Student: The target is a bacterial sulfotransferase: MTHPIFVVGPQRSGTRIAAHIIAKLSNRLFIDELDYNPDIPLNTVIQAPFLLKSVLEVSYLFPSAEFAFMYRDPIDIVNSMKRVEWYNDYITNPGFYKAYVEHCYQYIDLLKVTLPSNKWFDIQYDTLMLDPLFITDRSNFTCKQHLKDTPNGPTTWRNNEYVRTSKG

The starting binder is an 88-residue miniprotein: MTEQEKKRAEVIKKALELLDRYFKFKAEGKEEEAQKEFDEFYNFLKNLDSMDLQEGVEELKADVLQLFGSAFEELEKIAKKYGAKANQ

A model of the two together, with the target as the first chain:
Amino acid sequence: MTHPIFVVGPQRSGTRIAAHIIAKLSNRLFIDELDYNPDIPLNTVIQAPFLLKSVLEVSYLFPSAEFAFMYRDPIDIVNSMKRVEWYNDYITNPGFYKAYVEHCYQYIDLLKVTLPSNKWFDIQYDTLMLDPLFITDRSNFTCKQHLKDTPNGPTTWRNNEYVRTSKG
Amino acid sequence: MTEQEKKRAEVIKKALELLDRYFKFKAEGKEEEAQKEFDEFYNFLKNLDSMDLQEGVEELKADVLQLFGSAFEELEKIAKKYGAKANQ
Repeated sequence: MTHPIFVVGPQRSGTRIAAHIIAKLSNRLFIDELDYNPDIPLNTVIQAPFLLKSVLEVSYLFPSAEFAFMYRDPIDIVNSMKRVEWYNDYITNPGFYKAYVEHCYQYIDLLKVTLPSNKWFDIQYDTLMLDPLFITDRSNFTCKQHLKDTPNGPTTWRNNEYVRTSKG
Repeated sequence: MTEQEKKRAEVIKKALELLDRYFKFKAEGKEEEAQKEFDEFYNFLKNLDSMDLQEGVEELKADVLQLFGSAFEELEKIAKKYGAKANQ
């Protein structure tokens, strides 16, 4: 337990439940939606969807940090956003939700070719919900295992459906 | 200007050209064309690792990535366009 884990992704993608599961299985302190600060203990997992845009900065401030990228069906994300009536800086119309989720996943695709591959891994929401204990085989939380479980290449959002492209 | 500075400037110029085409196609609702431009931008960013830069490749990649991230305002314009059509 020598590094913090940041669970990031679009809001409503399951970052909180995934972080709770990681905390339980790895005996880490769970931190919920706090701004990071320099004193974060190494044995933590932080639920922080809003830090997605700051992942590069976080990686410089915490060189040992690892990032878990949450993947969830974009239709399910948009429906969840509507149910909770998200009112901050986001426009509450269907086009905005679709564009925002697409932007998040395209940004994650770009992060994956910017960060060293040993600094991140993917968690698929559907897999986690079907078998929450699949993470027990991830005691090291390394990118290699999750790369095998996640399609390679850029993700796309097309016609209100989540589409993953083949490796380019 | 040094040779390295010229290389970095050309990277930023190319990144901006790709993003201009990407956002133009997004604004026109040409999703397949926009996806092709995004795939090109993705590969361009990935291939920066192979450039003959003496130092600062990681910082340059971060700068290129942030050009895409700074486009949130354009994505909001696109979202408003689609939302207006959905209400008609």

Where do they meet?

Tutor: The binder's three helices face a mostly helical target surface, with hydrophobic Leu56, Phe96, Tyr107, Leu110 and Val113 alongside polar Glu102, His103 and Gln106. Every structure and outcome here is computed, not measured. Mutations are in the binder, and each design is compared with the template, the best so far.

Student: Binder Lys26 forms a salt bridge with target Glu102, and Gly69 grazes target Tyr107. Is Lys26Ser+Gly69Ile predicted to be a stronger or weaker binder?

Tutor: Much weaker, with no reliable pose. Serine cannot keep the salt bridge, but either mutation could be responsible.

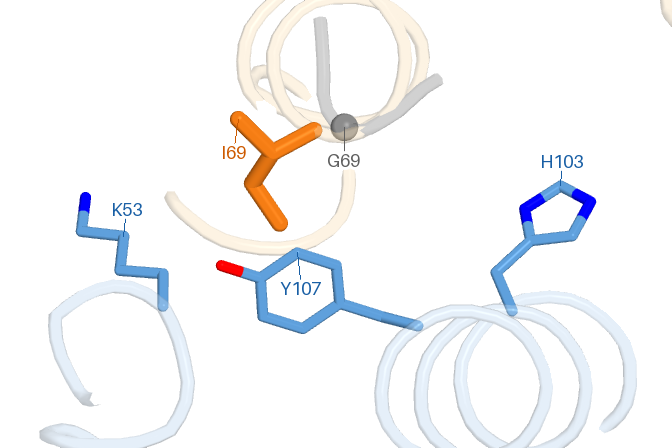
Gly69Ile near target Lys53, His103 and Tyr107, with the old side chain gray, the new orange and target residues blue. Only one of the repeated predictions is pictured each time, with dashes for its possible hydrogen bonds; the text goes by what most predictions agree on, which may be fewer bonds.

Student: Binder Gln35 brushes target Gln106, while Lys61 hydrogen-bonds to target Val113's backbone and lies against Thr114. Does Lys26Ile+Gln35Asp+Lys61Leu tighten or loosen the modelled complex?

Tutor: It loosens it greatly, leaving the placement uncertain. Removing both lysines' polar links is a plausible cause.

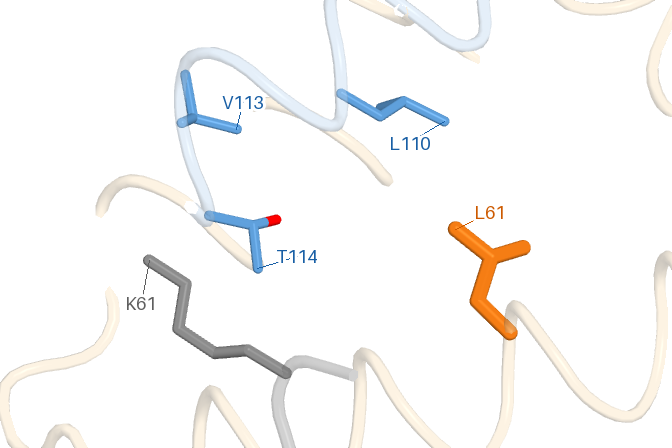
Lys61Leu in the template's pose, beside target Val113 and Thr114.

Student: Binder Glu32 has no steady contact. How would you classify predicted binding with Glu32Leu+Lys61Arg?

Tutor: Decreased. Leu32 stays off the target. Arg61 still meets target Thr114 but loses the backbone hydrogen bond, so keeping the charge may not be enough.

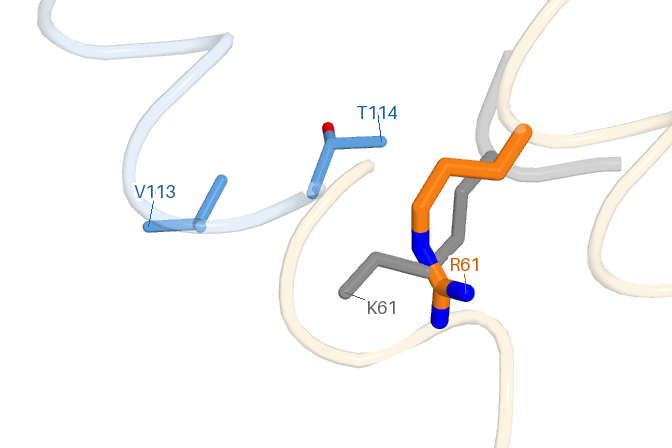
Lys61Arg beside target Val113 and Thr114.

Student: Binder Asp49, Lys80 and Tyr82 make no lasting target contacts. With Asp49Tyr+Lys80Arg+Tyr82Phe, does predicted binding go down?

Tutor: Yes, steeply, and no dependable pose emerges. The contacts don't explain it.

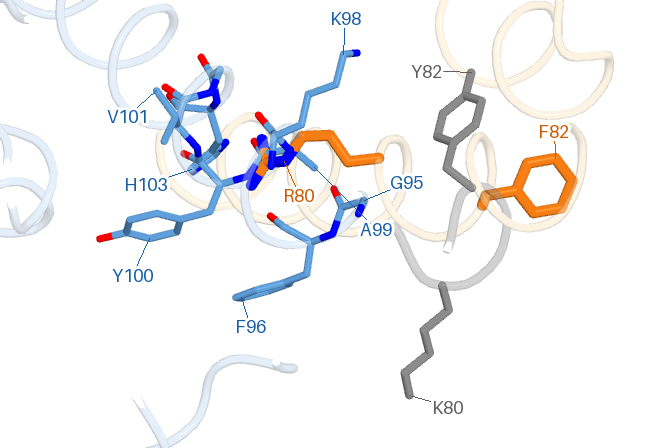
Lys80Arg+Tyr82Phe in the template's pose, with target Phe96 and Tyr100.

Student: Binder Tyr22 hydrogen-bonds to target Gln106. Phe38 rests on target Gln106 and Leu110, and Tyr42 on target Asp109, Leu110 and Val113. Should Tyr22Phe+Phe38His+Tyr42His be avoided?

Tutor: Yes, predicted binding collapses and the pose is unresolved. Phe22 lacks the bonding hydroxyl, and smaller, polar histidines probably cover target Leu110 poorly.

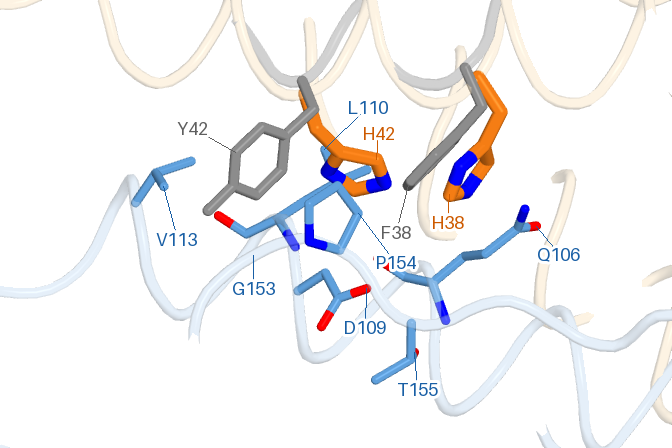
Phe38His+Tyr42His in the template's pose, with target Gln106, Leu110 and Val113.

Student: Binder Phe68 touches target His103, Gln106, Tyr107 and Leu110. Leu75 touches target His103, and Glu76 has no steady partner. Is modelled binding impaired by Phe68Leu+Leu75Arg+Glu76Arg?

Tutor: Severely, with no trustworthy pose. Losing a central ring while putting charge at a packing position may be too disruptive.

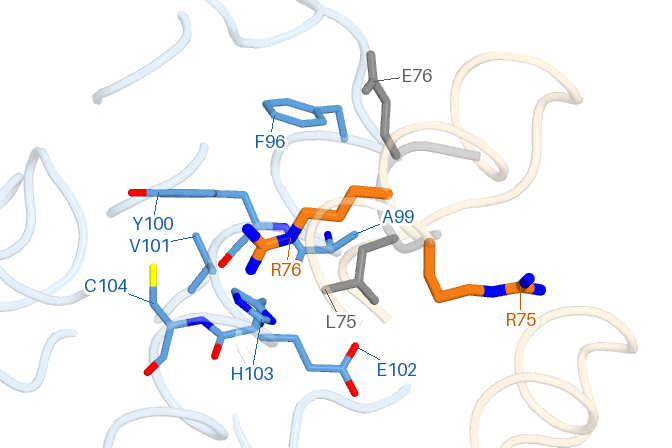
Leu75Arg+Glu76Arg in the template's pose, near target Phe96, Tyr100 and His103.

Student: Binder Leu65 nestles among target Leu56, Tyr107, Leu110 and Leu111, while Asp39 lacks steady contacts. Would Asp39Glu+Leu65Ala+Leu75Lys bind more strongly or weakly?

Tutor: Far more weakly in the prediction, which settles on no pose. Alanine likely underfills that hydrophobic patch, though Lys75 could also hurt.

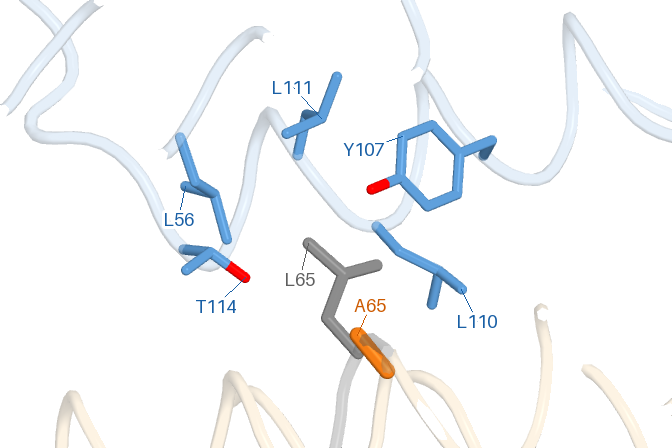
Leu65Ala in the template's pose, among target Leu56, Tyr107, Leu110 and Leu111.

Student: Binder Leu45 contacts target Leu110 and Val113, Phe72 contacts target Tyr100, and loop residue Asp52 has no regular partner. Does Leu45Val+Asp52Gly+Phe72Trp tighten or loosen the computed complex?

Tutor: It tightens it, and becomes the template. Trp72 spans target Phe96 and Tyr100, Val45 keeps only target Leu110, and Gly52 stays clear. The binder shifts, losing Lys61's hydrogen bond, while its Glu58 and Ala62 reach target Tyr60 and Leu56, respectively. The larger ring may suit this aromatic patch, but the mutations share the credit.

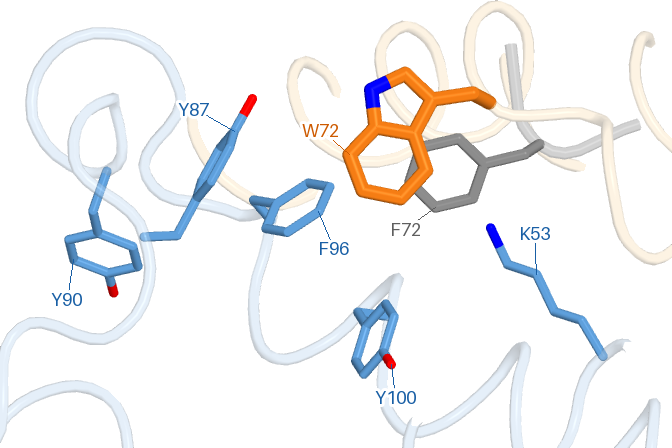
Phe72Trp near target Phe96 and Tyr100.

Student: Binder Phe38 still lies on target Gln106 and Leu110, and Gly69 now skims target His103 and Tyr107. Is predicted binding increased, decreased or unchanged by Phe38Tyr+Gly69Ile?

Tutor: Increased, so both mutations join the template. Tyr38 keeps its packing and adds a hydrogen bond to target Gln106's backbone. Ile69 presses against target Lys53 and Tyr107, apparently filling space glycine left empty. Another shift brings binder Tyr22 and Trp72 to target His103, while the Glu58 and Ala62 contacts disappear. Gly69Ile's earlier showing may therefore reflect Lys26Ser or the different template.

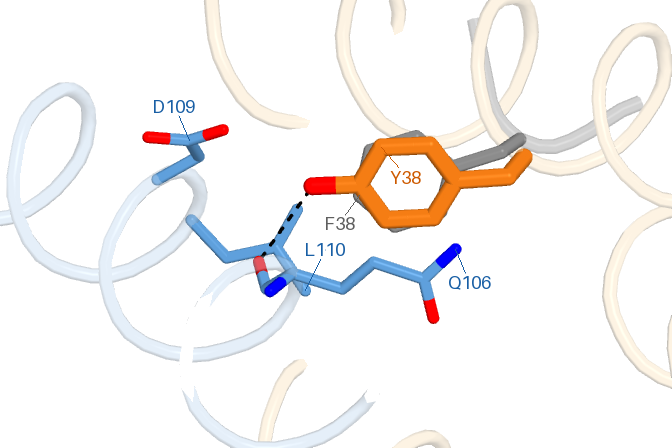
Phe38Tyr beside target Gln106, Asp109 and Leu110.

Student: Binder Phe41 sits on target Leu110, and Ala79 has a backbone hydrogen bond with target Asn93. If I introduce Phe41Met+Ala79Leu, does modelled binding go down?

Tutor: Yes, sharply. Leu79 keeps that bond and binder Lys80 gains target Phe96, but Met41 hardly reaches target Leu110. A flexible chain may replace the ring poorly.

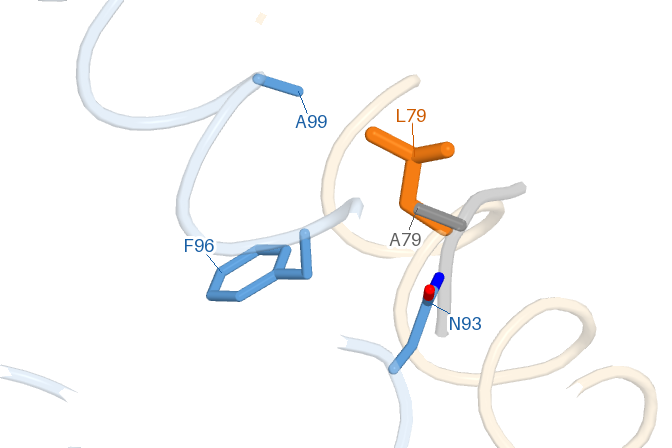
Ala79Leu near target Asn93 and Phe96.

Student: Binder Tyr38 has that bond and packing at target Gln106 and Leu110, and Glu76 now leans on target Phe96. Should Tyr38Asn+Glu76Leu be avoided?

Tutor: Yes, expected binding falls heavily, without a credible pose. Asparagine can hydrogen-bond but probably lacks the ring's reach and surface.

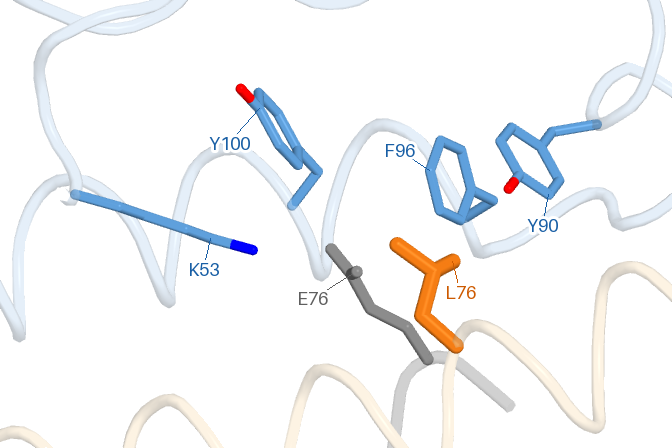
Glu76Leu in the template's pose, near target Tyr90, Phe96 and Tyr100.

Student: Binder Phe68 covers target Tyr107 and Leu110. Trp72 contacts target Lys53, Tyr100, His103, Cys104 and Tyr107, hydrogen-bonding to that histidine. Does Phe68Ile+Trp72Tyr impair predicted binding?

Tutor: Yes, drastically, and the pose is uncertain. Shrinking both side chains probably leaves gaps around target Tyr107.

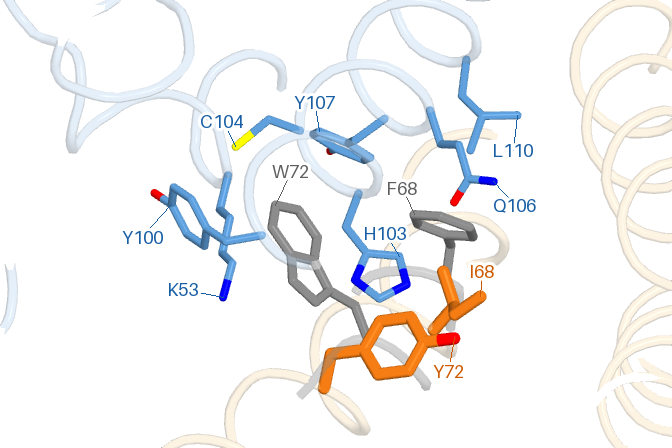
Phe68Ile+Trp72Tyr in the template's pose, around target His103, Tyr107 and Leu110.

Student: Binder Tyr42 still spans target Asp109, Leu110 and Val113, and Ala79 bonds to target Asn93. Is Tyr42Phe+Ala79Ile stronger or weaker?

Tutor: Neither; predicted binding is comparable, and the template stays. Phe42 keeps target Asp109 and Val113, suggesting the hydroxyl is dispensable, and Ile79 trades target Asn93 for Phe96. Packing thins on target Leu110 and is rearranged at His103, so gains and losses may cancel.

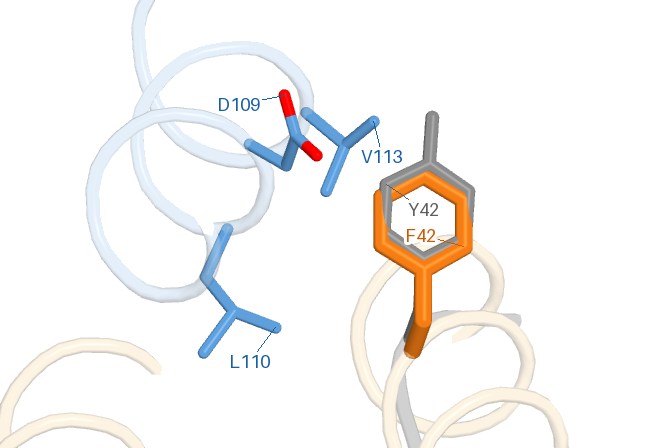
Tyr42Phe beside target Asp109, Leu110 and Val113.

Student: Binder Val45 and Phe68 both touch target Leu110, with Phe68 also on Tyr107. Does Val45Ala+Phe68Lys tighten or loosen the modelled complex?

Tutor: It loosens it greatly, with no convincing placement. Alanine offers less surface, and lysine would likely bury a charge against hydrophobic residues.

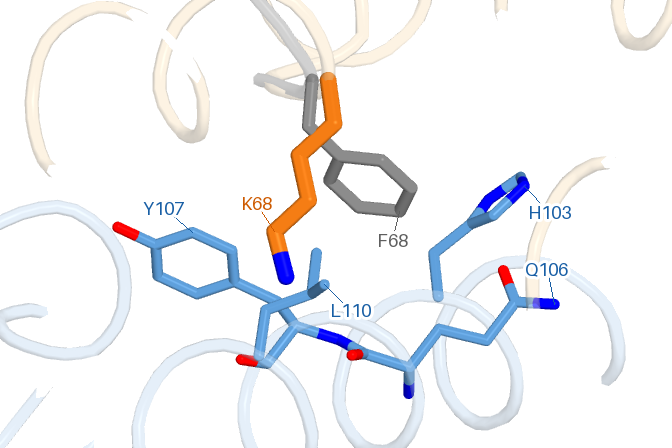
Phe68Lys in the template's pose, near target Tyr107 and Leu110.

Student: Binder Ile69 meets target Lys53 and Tyr107, next to Trp72's broad contact around target His103. How would you classify Ile69Tyr+Trp72Gln?

Tutor: Predicted binding is greatly decreased. Tyr69 keeps both partners, but Gln72 holds none. The binder moves, breaking Tyr22's bond to target His103 and Lys26's salt bridge. This suggests the tryptophan is an anchor.

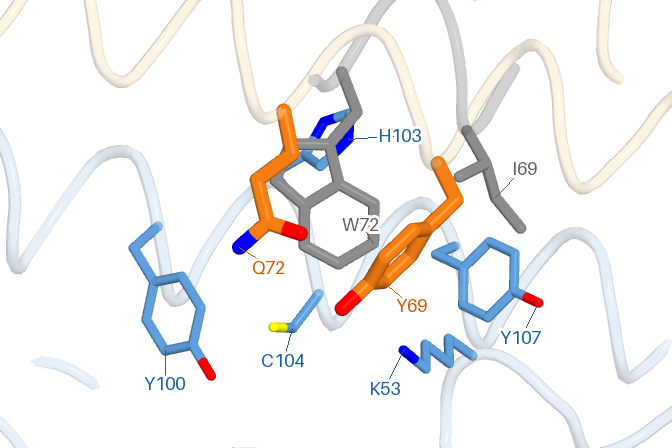
Ile69Tyr+Trp72Gln near target Lys53, His103 and Tyr107.

Student: Binder Tyr38, Val45 and Leu65 all contact target Leu110, and Leu65 also reaches target Leu56, Tyr107, Leu111 and Thr114. With Tyr38Phe+Val45Leu+Leu65Ala, does computed binding go down?

Tutor: Yes, it drops. Phe38 loses the hydrogen bond, and Ala65 only grazes target Leu56, Tyr107 and Thr114. Binder Leu45 and Lys61 regain target Val113, and Phe68 regains target Gln106, apparently without making up the loss.

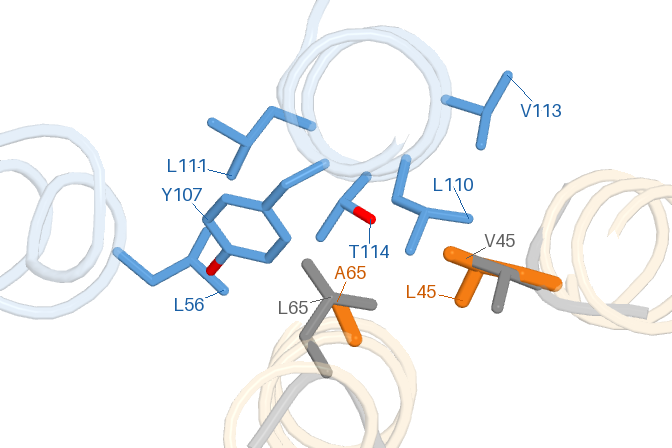
Val45Leu+Leu65Ala with target Leu56, Tyr107, Leu110 and Val113.

Student: Binder Lys26 pairs with target Glu102, Tyr42 covers target Asp109, Leu110 and Val113, and Lys80 now rests on target Tyr90. Should Lys26Ser+Tyr42Lys+Lys80Glu be avoided?

Tutor: Yes, predicted binding plunges. Glu80 keeps its contact, but Ser26 loses the salt bridge, and Lys42 touches only target Leu110, without pairing with Asp109. Binder Tyr22 also releases target His103, and Val45 releases target Leu110. The lost bridge and ring are the likeliest causes.

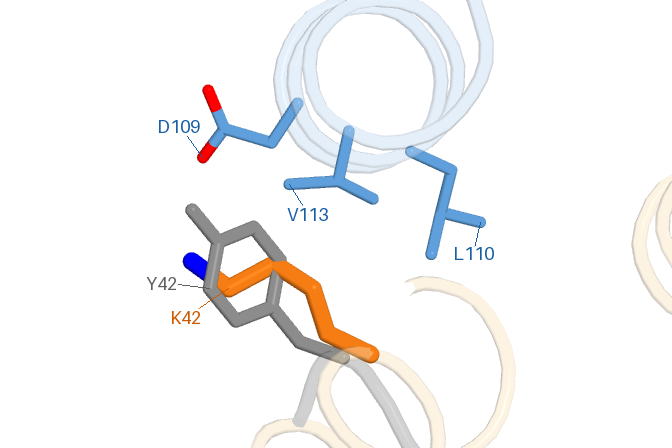
Tyr42Lys beside target Asp109, Leu110 and Val113.

Student: Binder Tyr38 bonds to target Gln106, Leu65 fills the patch by target Leu56 and Leu111, and Glu76 touches target Phe96. Is modelled binding impaired by Tyr38Trp+Leu65Phe+Glu76Gln?

Tutor: Yes, badly, with no well-defined pose. The bulkier rings may crowd positions that already fit.

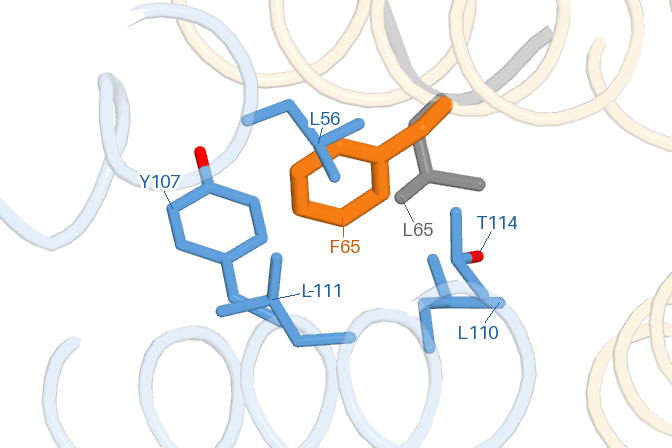
Leu65Phe in the template's pose, among target Leu56, Tyr107, Leu110 and Leu111.

Student: Which design is best overall?

Tutor: The one carrying Phe38Tyr+Leu45Val+Asp52Gly+Gly69Ile+Phe72Trp, with a confidently modelled interface and far better predicted binding than the start: MTEQEKKRAEVIKKALELLDRYFKFKAEGKEEEAQKEYDEFYNFVKNLDSMGLQEGVEELKADVLQLFISAWEELEKIAKKYGAKANQ

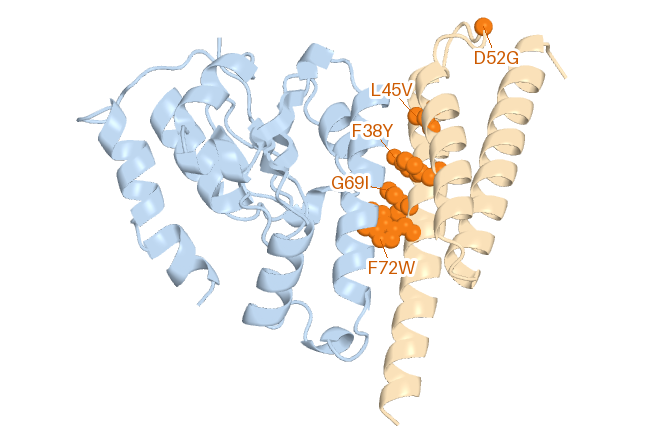
The final complex, with the target pale blue, the binder pale orange and side chains that differ from the start as orange spheres.

Student: So what does this target want?

Tutor: The predictions favor hydrophobic cover over target Tyr107 and Leu110: rings at binder positions 38, 41, 42 and 68, leucine at 65, valine at 45 and isoleucine at 69. They favor tryptophan at binder 72, against target Tyr100 and His103, and leucine at 75 beside that histidine.

Around this core, they favor binder Tyr38 bonding to target Gln106's backbone, binder Tyr22 bonding to target His103 and Gln106, and salt bridges from binder Lys26 to target Glu102 and binder Glu73 to target Lys53.

They disfavor removing binder Lys26, shrinking or enlarging Leu65, giving up the rings at 68 and 72, and putting positive charge at 42, 68 or 75. Since every design combines mutations, these preferences for individual positions remain inferences.